Mutating a minibinder against a DUF952 domain-containing protein

The target was a DUF952 domain-containing protein from Dikarya.

Target sequence: MAEPDPLKPTYVYKLTPSTTPPPSPLPSILPVSPLDRSSGFIHLSTSLQVLNTLKFFFPSDPKVFVLRIPYSGDVEKNIRWEDPKAEVCGPRGGEGMFPHLYNGLKLGEDEVDSVRVLERDLDKEDGWEEALKNAEGWLVY

Starting binder: QALSLRERLFLFYQSLMSDRARGRTESAEELRKFYFSLDSEDQAIVIENMEAGGEFFREIVRKYLQ

Structure prediction before any mutation:
């Protein structure tokens, strides 16, 4: 009897700085970051990985755009769960394993189902924690 | 293709977490080399980011970035 896999996410997420807001409506292909281009895949995060990414990558930003991407179909098929250097494939949802999308660097209207702004209070040390609590109904695993 | 400081820190964060899970120090040693290649303004940004990330990262600062 097959049980649902609790480590299979419903969505994966792409974070982008507010200085380069995604166009509305989304194009078929968003511009590719230097990191994604040099990697050869799109760097994504699960909902559980977002807080640390915000604190480390966006510590001084007042807001960040988050692109929500259903983990299904071609996206799921083309995601490898890897360490950050893509040297080791590991278990889906495992600690230190990140979803990397190997689909030819295509991310846009066909992949993304929703876009949200996360805003933090720069006067609070836990501003990103508060922002994520406010988004918890949208930021689903 | 040149990566921004922000993009480099993103990779270091992820690599440090992966190394923590596997008991490795290679990423911390690479971070140290990278850190000491930076000017003082960028070094301060690295320290600020690391210390915001919690006790594990603050220990990395104490051990590798002093």
């Amino acid at each position: 009897m097959a049980e649902p896999d609790p480590l299979k996410p419903t969505y994966v997420y792409k974070l982008t700085p507010s200085t380069t807001p995604p166009p509305s409506p989304l194009p078929s292909i968003l511009p590719v970051s230097p990191l994604d281009r040099s990697s050869g895949f799109i760097h994504l995060s699960t909902s559980l990985q977002v807080l640390n990414t915000l604190k480390f990558f966006f510590p001084s930003d007042p807001k960040v755009f988050v692109l929500r991407i259903p983990y299904s179909g071609d996206v799921e098929k083309n995601i490898r769960w890897e360490d950050p250097k893509a040297e080791v494939c590991g278990p889906r949802g495992g600690e230190g394993m990140f979803p990397h999308l190997y689909n030819g660097l295509k991310l846009g209207e066909d992949e993304v189902d929703s876009v949200r702004v996360l805003e933090r209070d720069l006067d609070k040390e836990d501003g990103w924690e508060e922002a994520l609590k406010n988004a918890e109904g949208w930021l689903v695993y | 293709q040149a990566l921004s400081l922000r993009e480099r820190l993103f990779l270091f964060y992820q690599s440090l977490m992966s190394d923590r899970a596997r008991g490795r120090t290679e990423s911390a040693e690479e971070l140290r080399k990278f850190y000491f290649s930076l000017d003082s303004e960028d070094q301060a940004i690295v320290i600020e980011n690391m210390e915001a990330g919690g006790e594990f990262f603050r220990e990395i600062v104490r051990k590798y970035l002093q």

All structures and binding effects here are model predictions, and experiments might show something different.

The first candidate changed F to I at position 10, in the binder's first helix, and was expected to be a weaker binder than the starting design. F10 had rested against the target's L35, H43, T53 and F57, whereas the mutant could not be placed with confidence. Isoleucine branches close to the backbone, a shape that may fit this largely hydrophobic patch poorly.

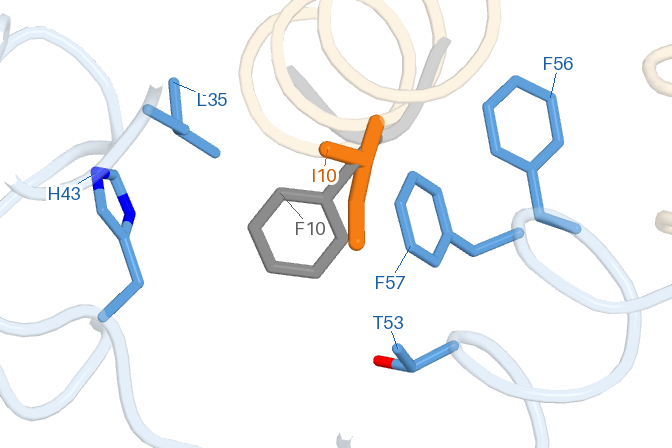
F to I at position 10 near target L35, H43, T53 and F57, with the old side chain gray, the new one orange and target residues blue. Dashes in these pictures mark polar contacts in a single prediction; a bond that most other predictions lack is treated as absent in the text.

With L to M at position 11, predicted binding was about unchanged, so the starting design remained the current lead. Leucine had touched the target's L35, and the flexible methionine also reached H43 and P84. The extra reach brought no evident benefit.

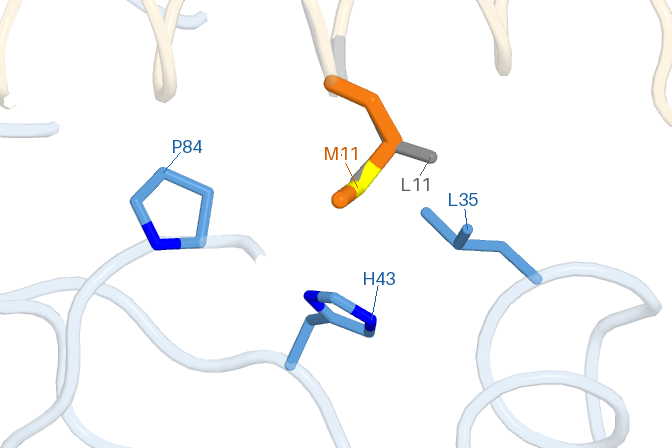
L to M at position 11, with target L35, H43 and P84.

Next came A to R at position 21, which was expected to give a weaker binder. The small alanine had sat against the target's E95. Arginine might seem a natural partner for glutamate, but the complex became uncertain, perhaps for lack of room.

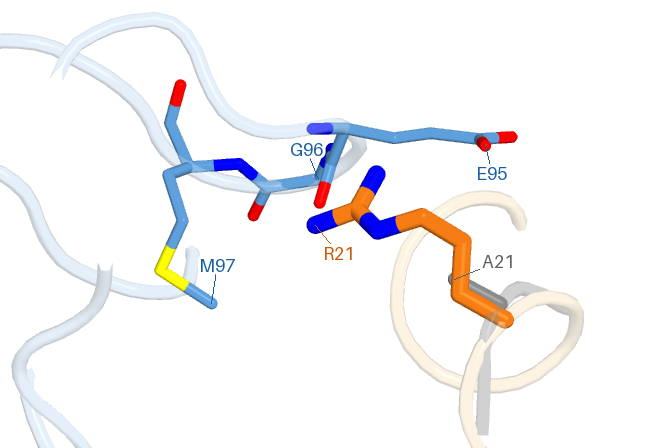
A to R at position 21, laid onto the earlier design's pose, with target E95, G96 and M97.

Changing E to I at position 7 lowered the predicted affinity. The glutamate had lain against the target's P34, L35 and F57 and hydrogen-bonded to the backbone of L35. An isoleucine side chain cannot make that bond, which may be why no reliable pose emerged.

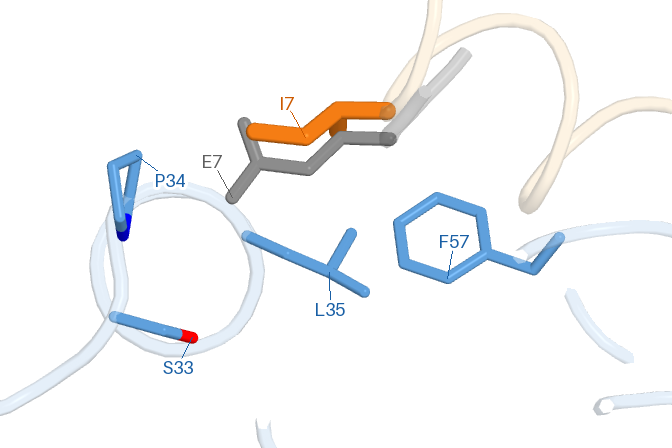
E to I at position 7, with target P34, L35 and F57.

A weaker binder was expected from E to K at position 30, in the second helix. E30 had formed a salt bridge with the target's K85. Reversing the charge presumably turned attraction into repulsion, though the mutant's placement was too uncertain to show it.

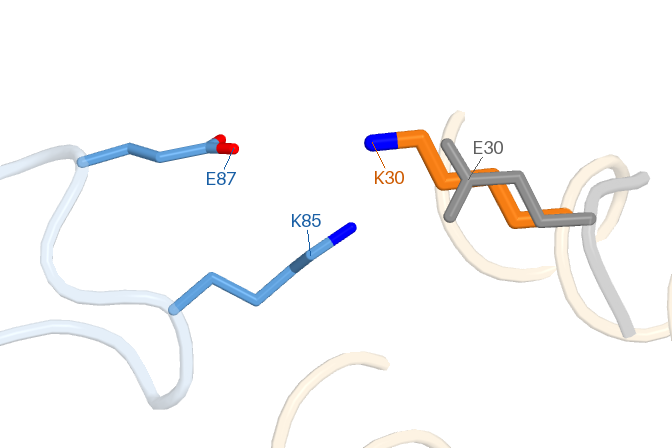
E to K at position 30, with target K85 and E87.

The candidate with N to V at position 49, in the third helix, was expected to be a much stronger binder and became the current lead. Asparagine had touched the target's P59, and valine kept that contact while adding F56. A compact nonpolar group probably suits a proline and an aromatic ring better than a polar amide does. Elsewhere, the binder's L3 lost contact with the target's P34.

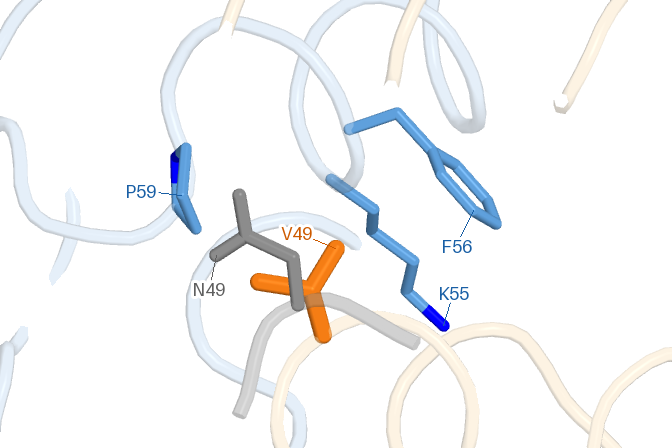
N to V at position 49, with target K55, F56 and P59.

Building on V49, the next candidate paired L to V at position 3 with L to A at position 11, and was expected to be a much weaker binder. L3, in a loop, had only grazed the target's L35 and S38, while L11 had leaned on L35. No dependable complex was obtained. Shortening both leucines may have removed hydrophobic cover there, but their effects could not be separated.

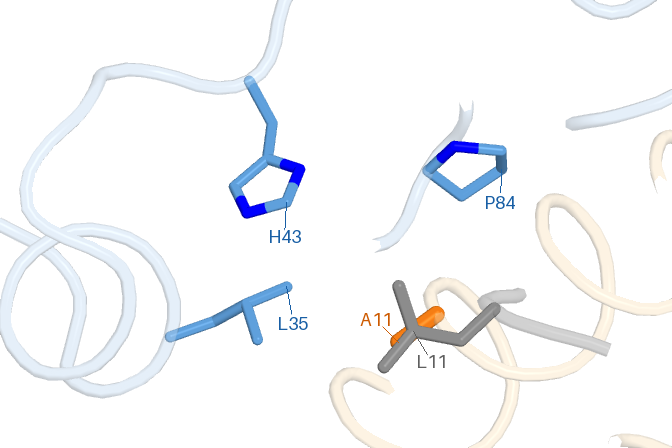
L to A at position 11, with target L35, H43 and P84.

Predicted binding fell sharply with R to H at position 6 and E to D at position 7. R6 had lain against the target's F57, hydrogen-bonded to its backbone and formed a salt bridge with D61, while E7 had bonded to the target's L35 backbone. The double mutant had no reliable pose. Both replacements are shorter and histidine is mostly uncharged, so either could have disrupted this polar network.

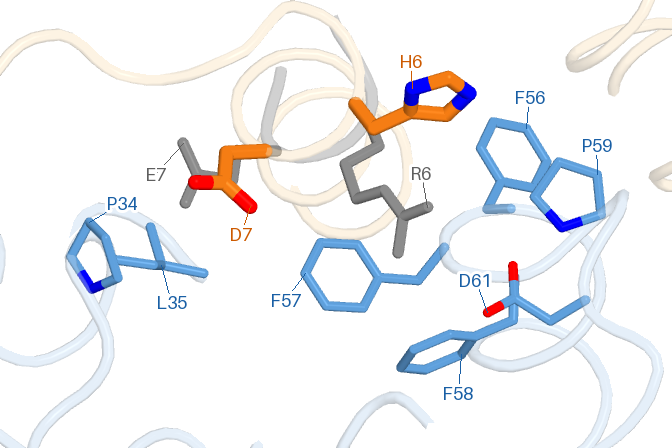
R to H at position 6 and E to D at position 7, with target L35, F57 and D61.

Combining L to V at position 11 with M to L at position 17 was expected to make a weaker binder. Where L11 had rested on the target's L35, valine only skimmed L35 and P84. Residue 17 stayed in faint contact with the target's G96 and F98, and now also brushed N52. Looser packing at position 11 was a plausible cause, which this pair alone could not establish.

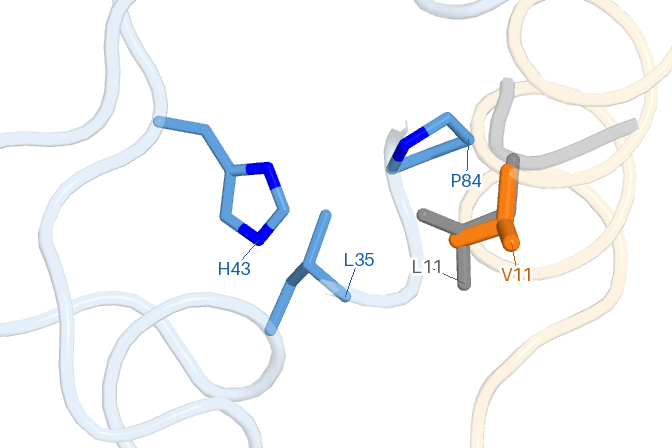
L to V at position 11, with target L35, H43 and P84.

For Y to R at position 13, the expectation was a far weaker binder. The tyrosine had lain against the target's N52 and F56, and with arginine the binder's position became uncertain. A flexible, charged chain is probably a poor substitute for a flat ring beside that phenylalanine.

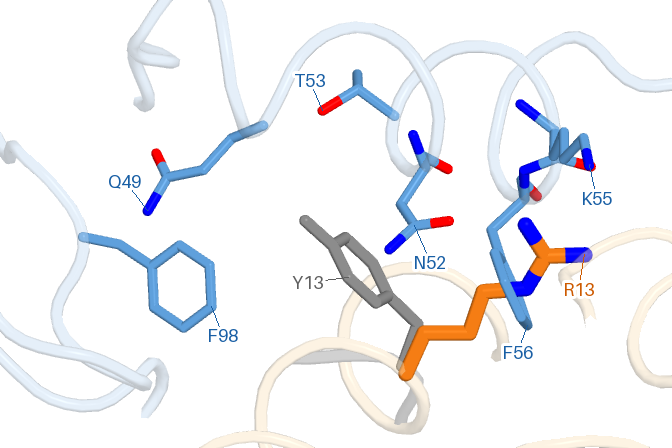
Y to R at position 13, laid onto the earlier design's pose, with target N52 and F56.

On its own, M to L at position 17 was expected to bind about as well as the current lead, and it was not kept. Both side chains only brushed the target's G96 and F98, with leucine also grazing N52. Such marginal contact may explain why the exchange mattered little.

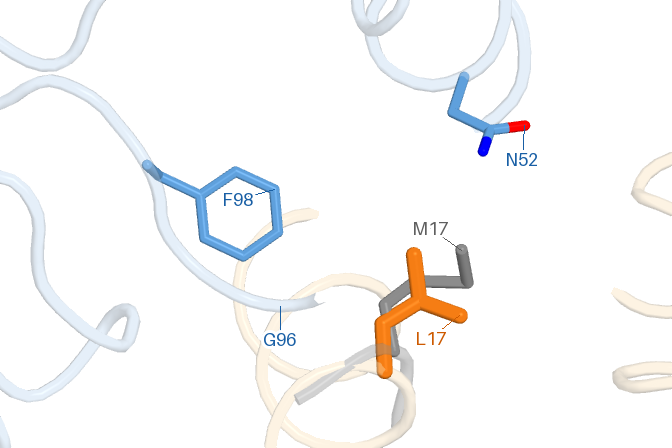
M to L at position 17, with target N52, G96 and F98.

Taken alone, L to V at position 11 was expected to give a much weaker binder. Valine still met the target's L35, as leucine had, so the contacts did not explain the loss, or why it was milder alongside L17. Since methionine had been tolerated, side-chain length may matter here, as may valine's lower preference for helices.

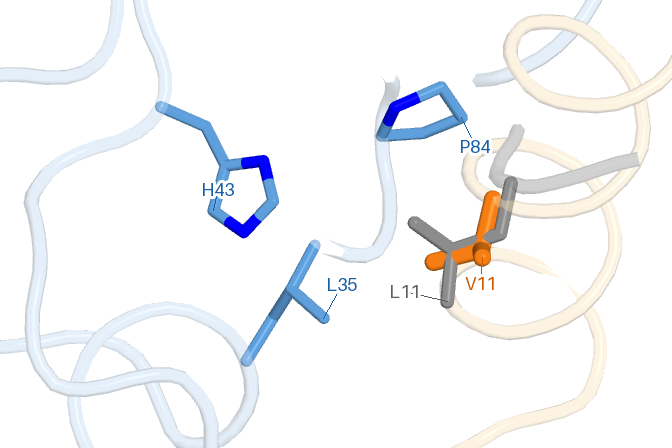
L to V at position 11 as a single mutation, with target L35, H43 and P84.

The candidate carrying L to Y at position 9 was expected to be a much weaker binder. In the current lead, L9 only grazed the target's F56, and tyrosine pressed against it more fully. Closer contact thus came with a worse prediction, for no clear reason.

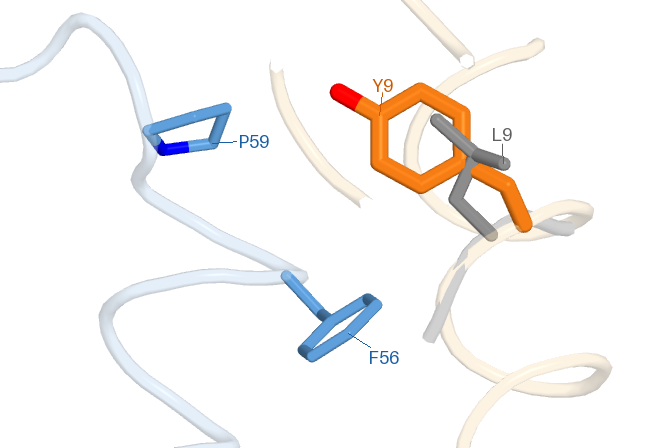
L to Y at position 9, with target F56 and P59.

With Y to F at position 13, predicted affinity dropped steeply. Phenylalanine kept the ring that had met the target's N52 and F56, yet gave no trustworthy pose. Together with the arginine result, this suggested that the site needs the whole tyrosine, hydroxyl included, although no hydrogen bond from it had been identified.

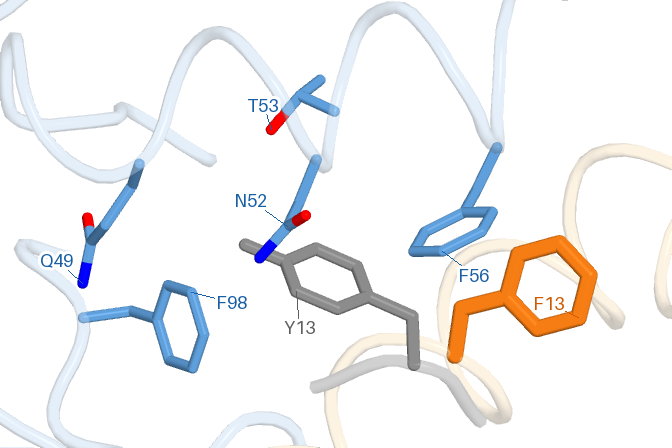
Y to F at position 13, with target Q49, N52, F56 and F98.

Another candidate joined F to L at position 10 with E to P at position 55. It was expected to be a stronger binder, and both mutations joined V49 in the current lead. L10 kept the phenylalanine's contacts with the target's T53 and F57 but gave up L35, while the binder's Y13 gained the target's F98. Leucine branches farther from the backbone than isoleucine and may fit more easily. Residue 55, in the fourth helix, had no lasting target contact before or after, so proline may have acted on the binder's own shape. Neither mutation could be credited alone.

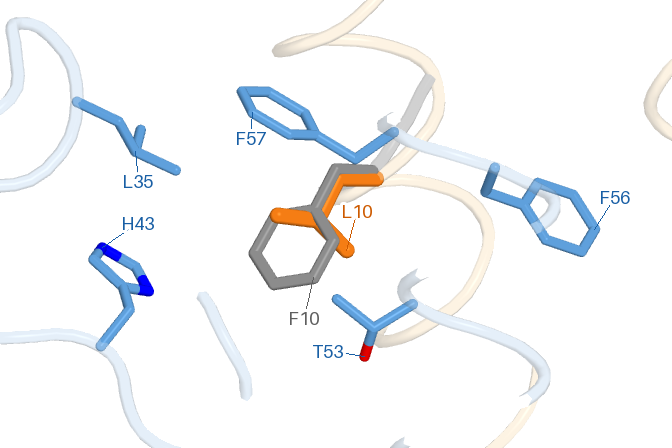
F to L at position 10, with target L35, T53 and F57.

Against this lead, R to G at position 20 with R to A at position 22 was expected to yield a weaker binder. R20 had formed a salt bridge with the target's E95, and R22 had rested on V88. Neither replacement held a steady contact. Either loss could have contributed, as could glycine's tendency to loosen a helix.

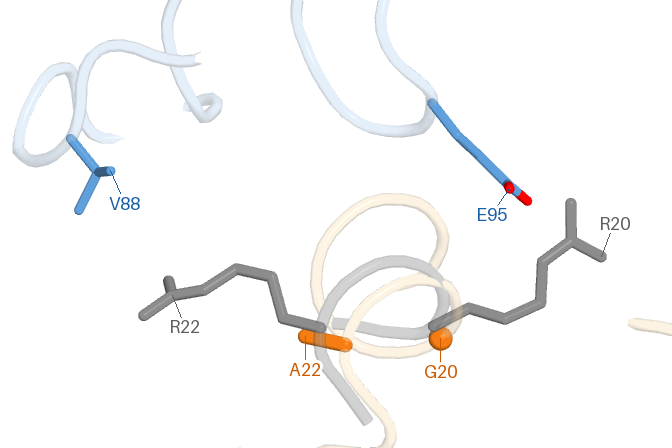
R to G at position 20 and R to A at position 22, with target V88 and E95.

A much weaker binder was expected from A to S at position 21 together with V to F at position 49. A21 had touched the target's E95, and V49 had nestled against F56 and P59, but the new complex was uncertain. The large ring may have crowded the space valine filled, though serine could also have been responsible.

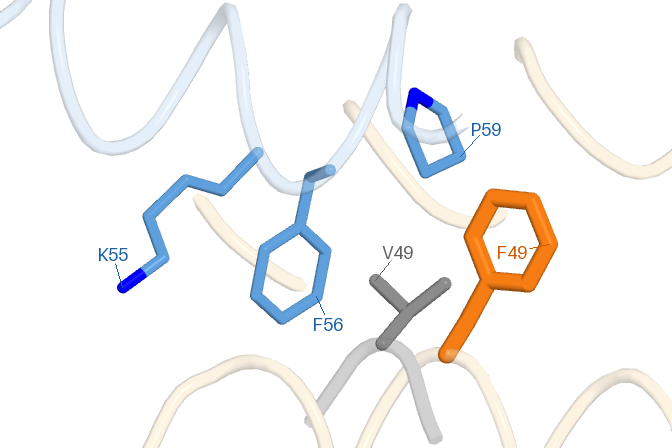
V to F at position 49, with target K55, F56 and P59.

Changing L to S at position 11 greatly reduced the predicted affinity. In the current lead, leucine only lightly touched the target's L35, H43 and P84, yet serine left the binder without a dependable placement. As with valine, the shorter side chain may have given too little support to the interface or to the helix itself.

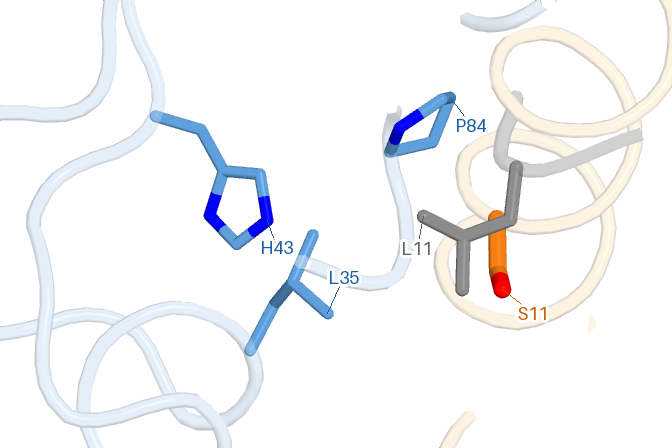
L to S at position 11, with target L35, H43 and P84.

The candidate with Q to M at position 14 was expected to be a far weaker binder. Glutamine and methionine both lay against the target's P84 and F98, so the contacts offered no explanation. The polar amide may supply something that a nonpolar chain of similar length cannot.

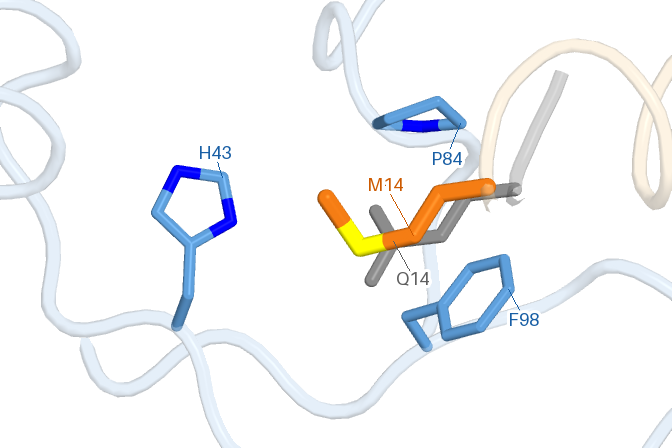
Q to M at position 14, with target H43, P84 and F98.

The best design overall carried F to L at position 10, N to V at position 49 and E to P at position 55. It had a confidently modelled interface and was expected to be a much stronger binder than the start.

Final binder: QALSLRERLLLFYQSLMSDRARGRTESAEELRKFYFSLDSEDQAIVIEVMEAGGPFFREIVRKYLQ

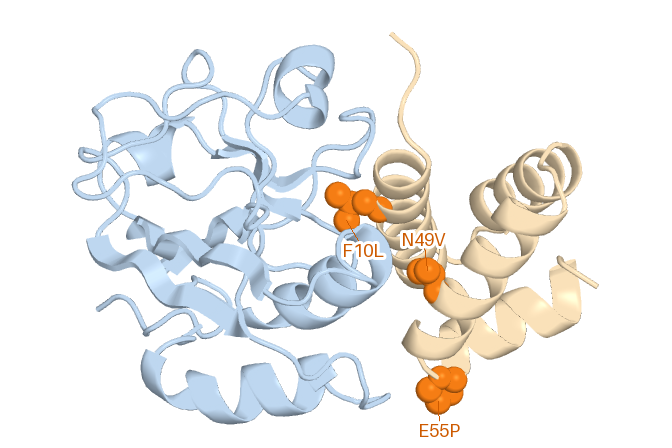
The whole final complex, with the target pale blue, the binder pale orange and the side chains that differ from the start as orange spheres.

For this target, the predictions favored hydrophobic packing around its F56 and F57. The binder's Y13, V49, M50 and F57 gathered on the target's F56, while its R6, E7 and L10 met the target's F57. The clearest gain came from a compact nonpolar side chain at binder position 49. Position 10 did well with leucine, at least alongside P55, and position 11 preferred a long hydrophobic residue, leucine or methionine. Tyrosine was favored at 13, glutamine at 14 and alanine at 21.

The predictions also favored keeping glutamate at binder position 7 and the charge pairs linking the binder's R6, R20 and E30 to the target's D61, E95 and K85, respectively, although positions 6 and 20 were changed only in double mutants. They argued against isoleucine at 7 or 10, tyrosine at 9, short side chains at 11, arginine or phenylalanine at 13, methionine at 14, arginine at 21, lysine at 30 and, less certainly, a bulky ring at 49.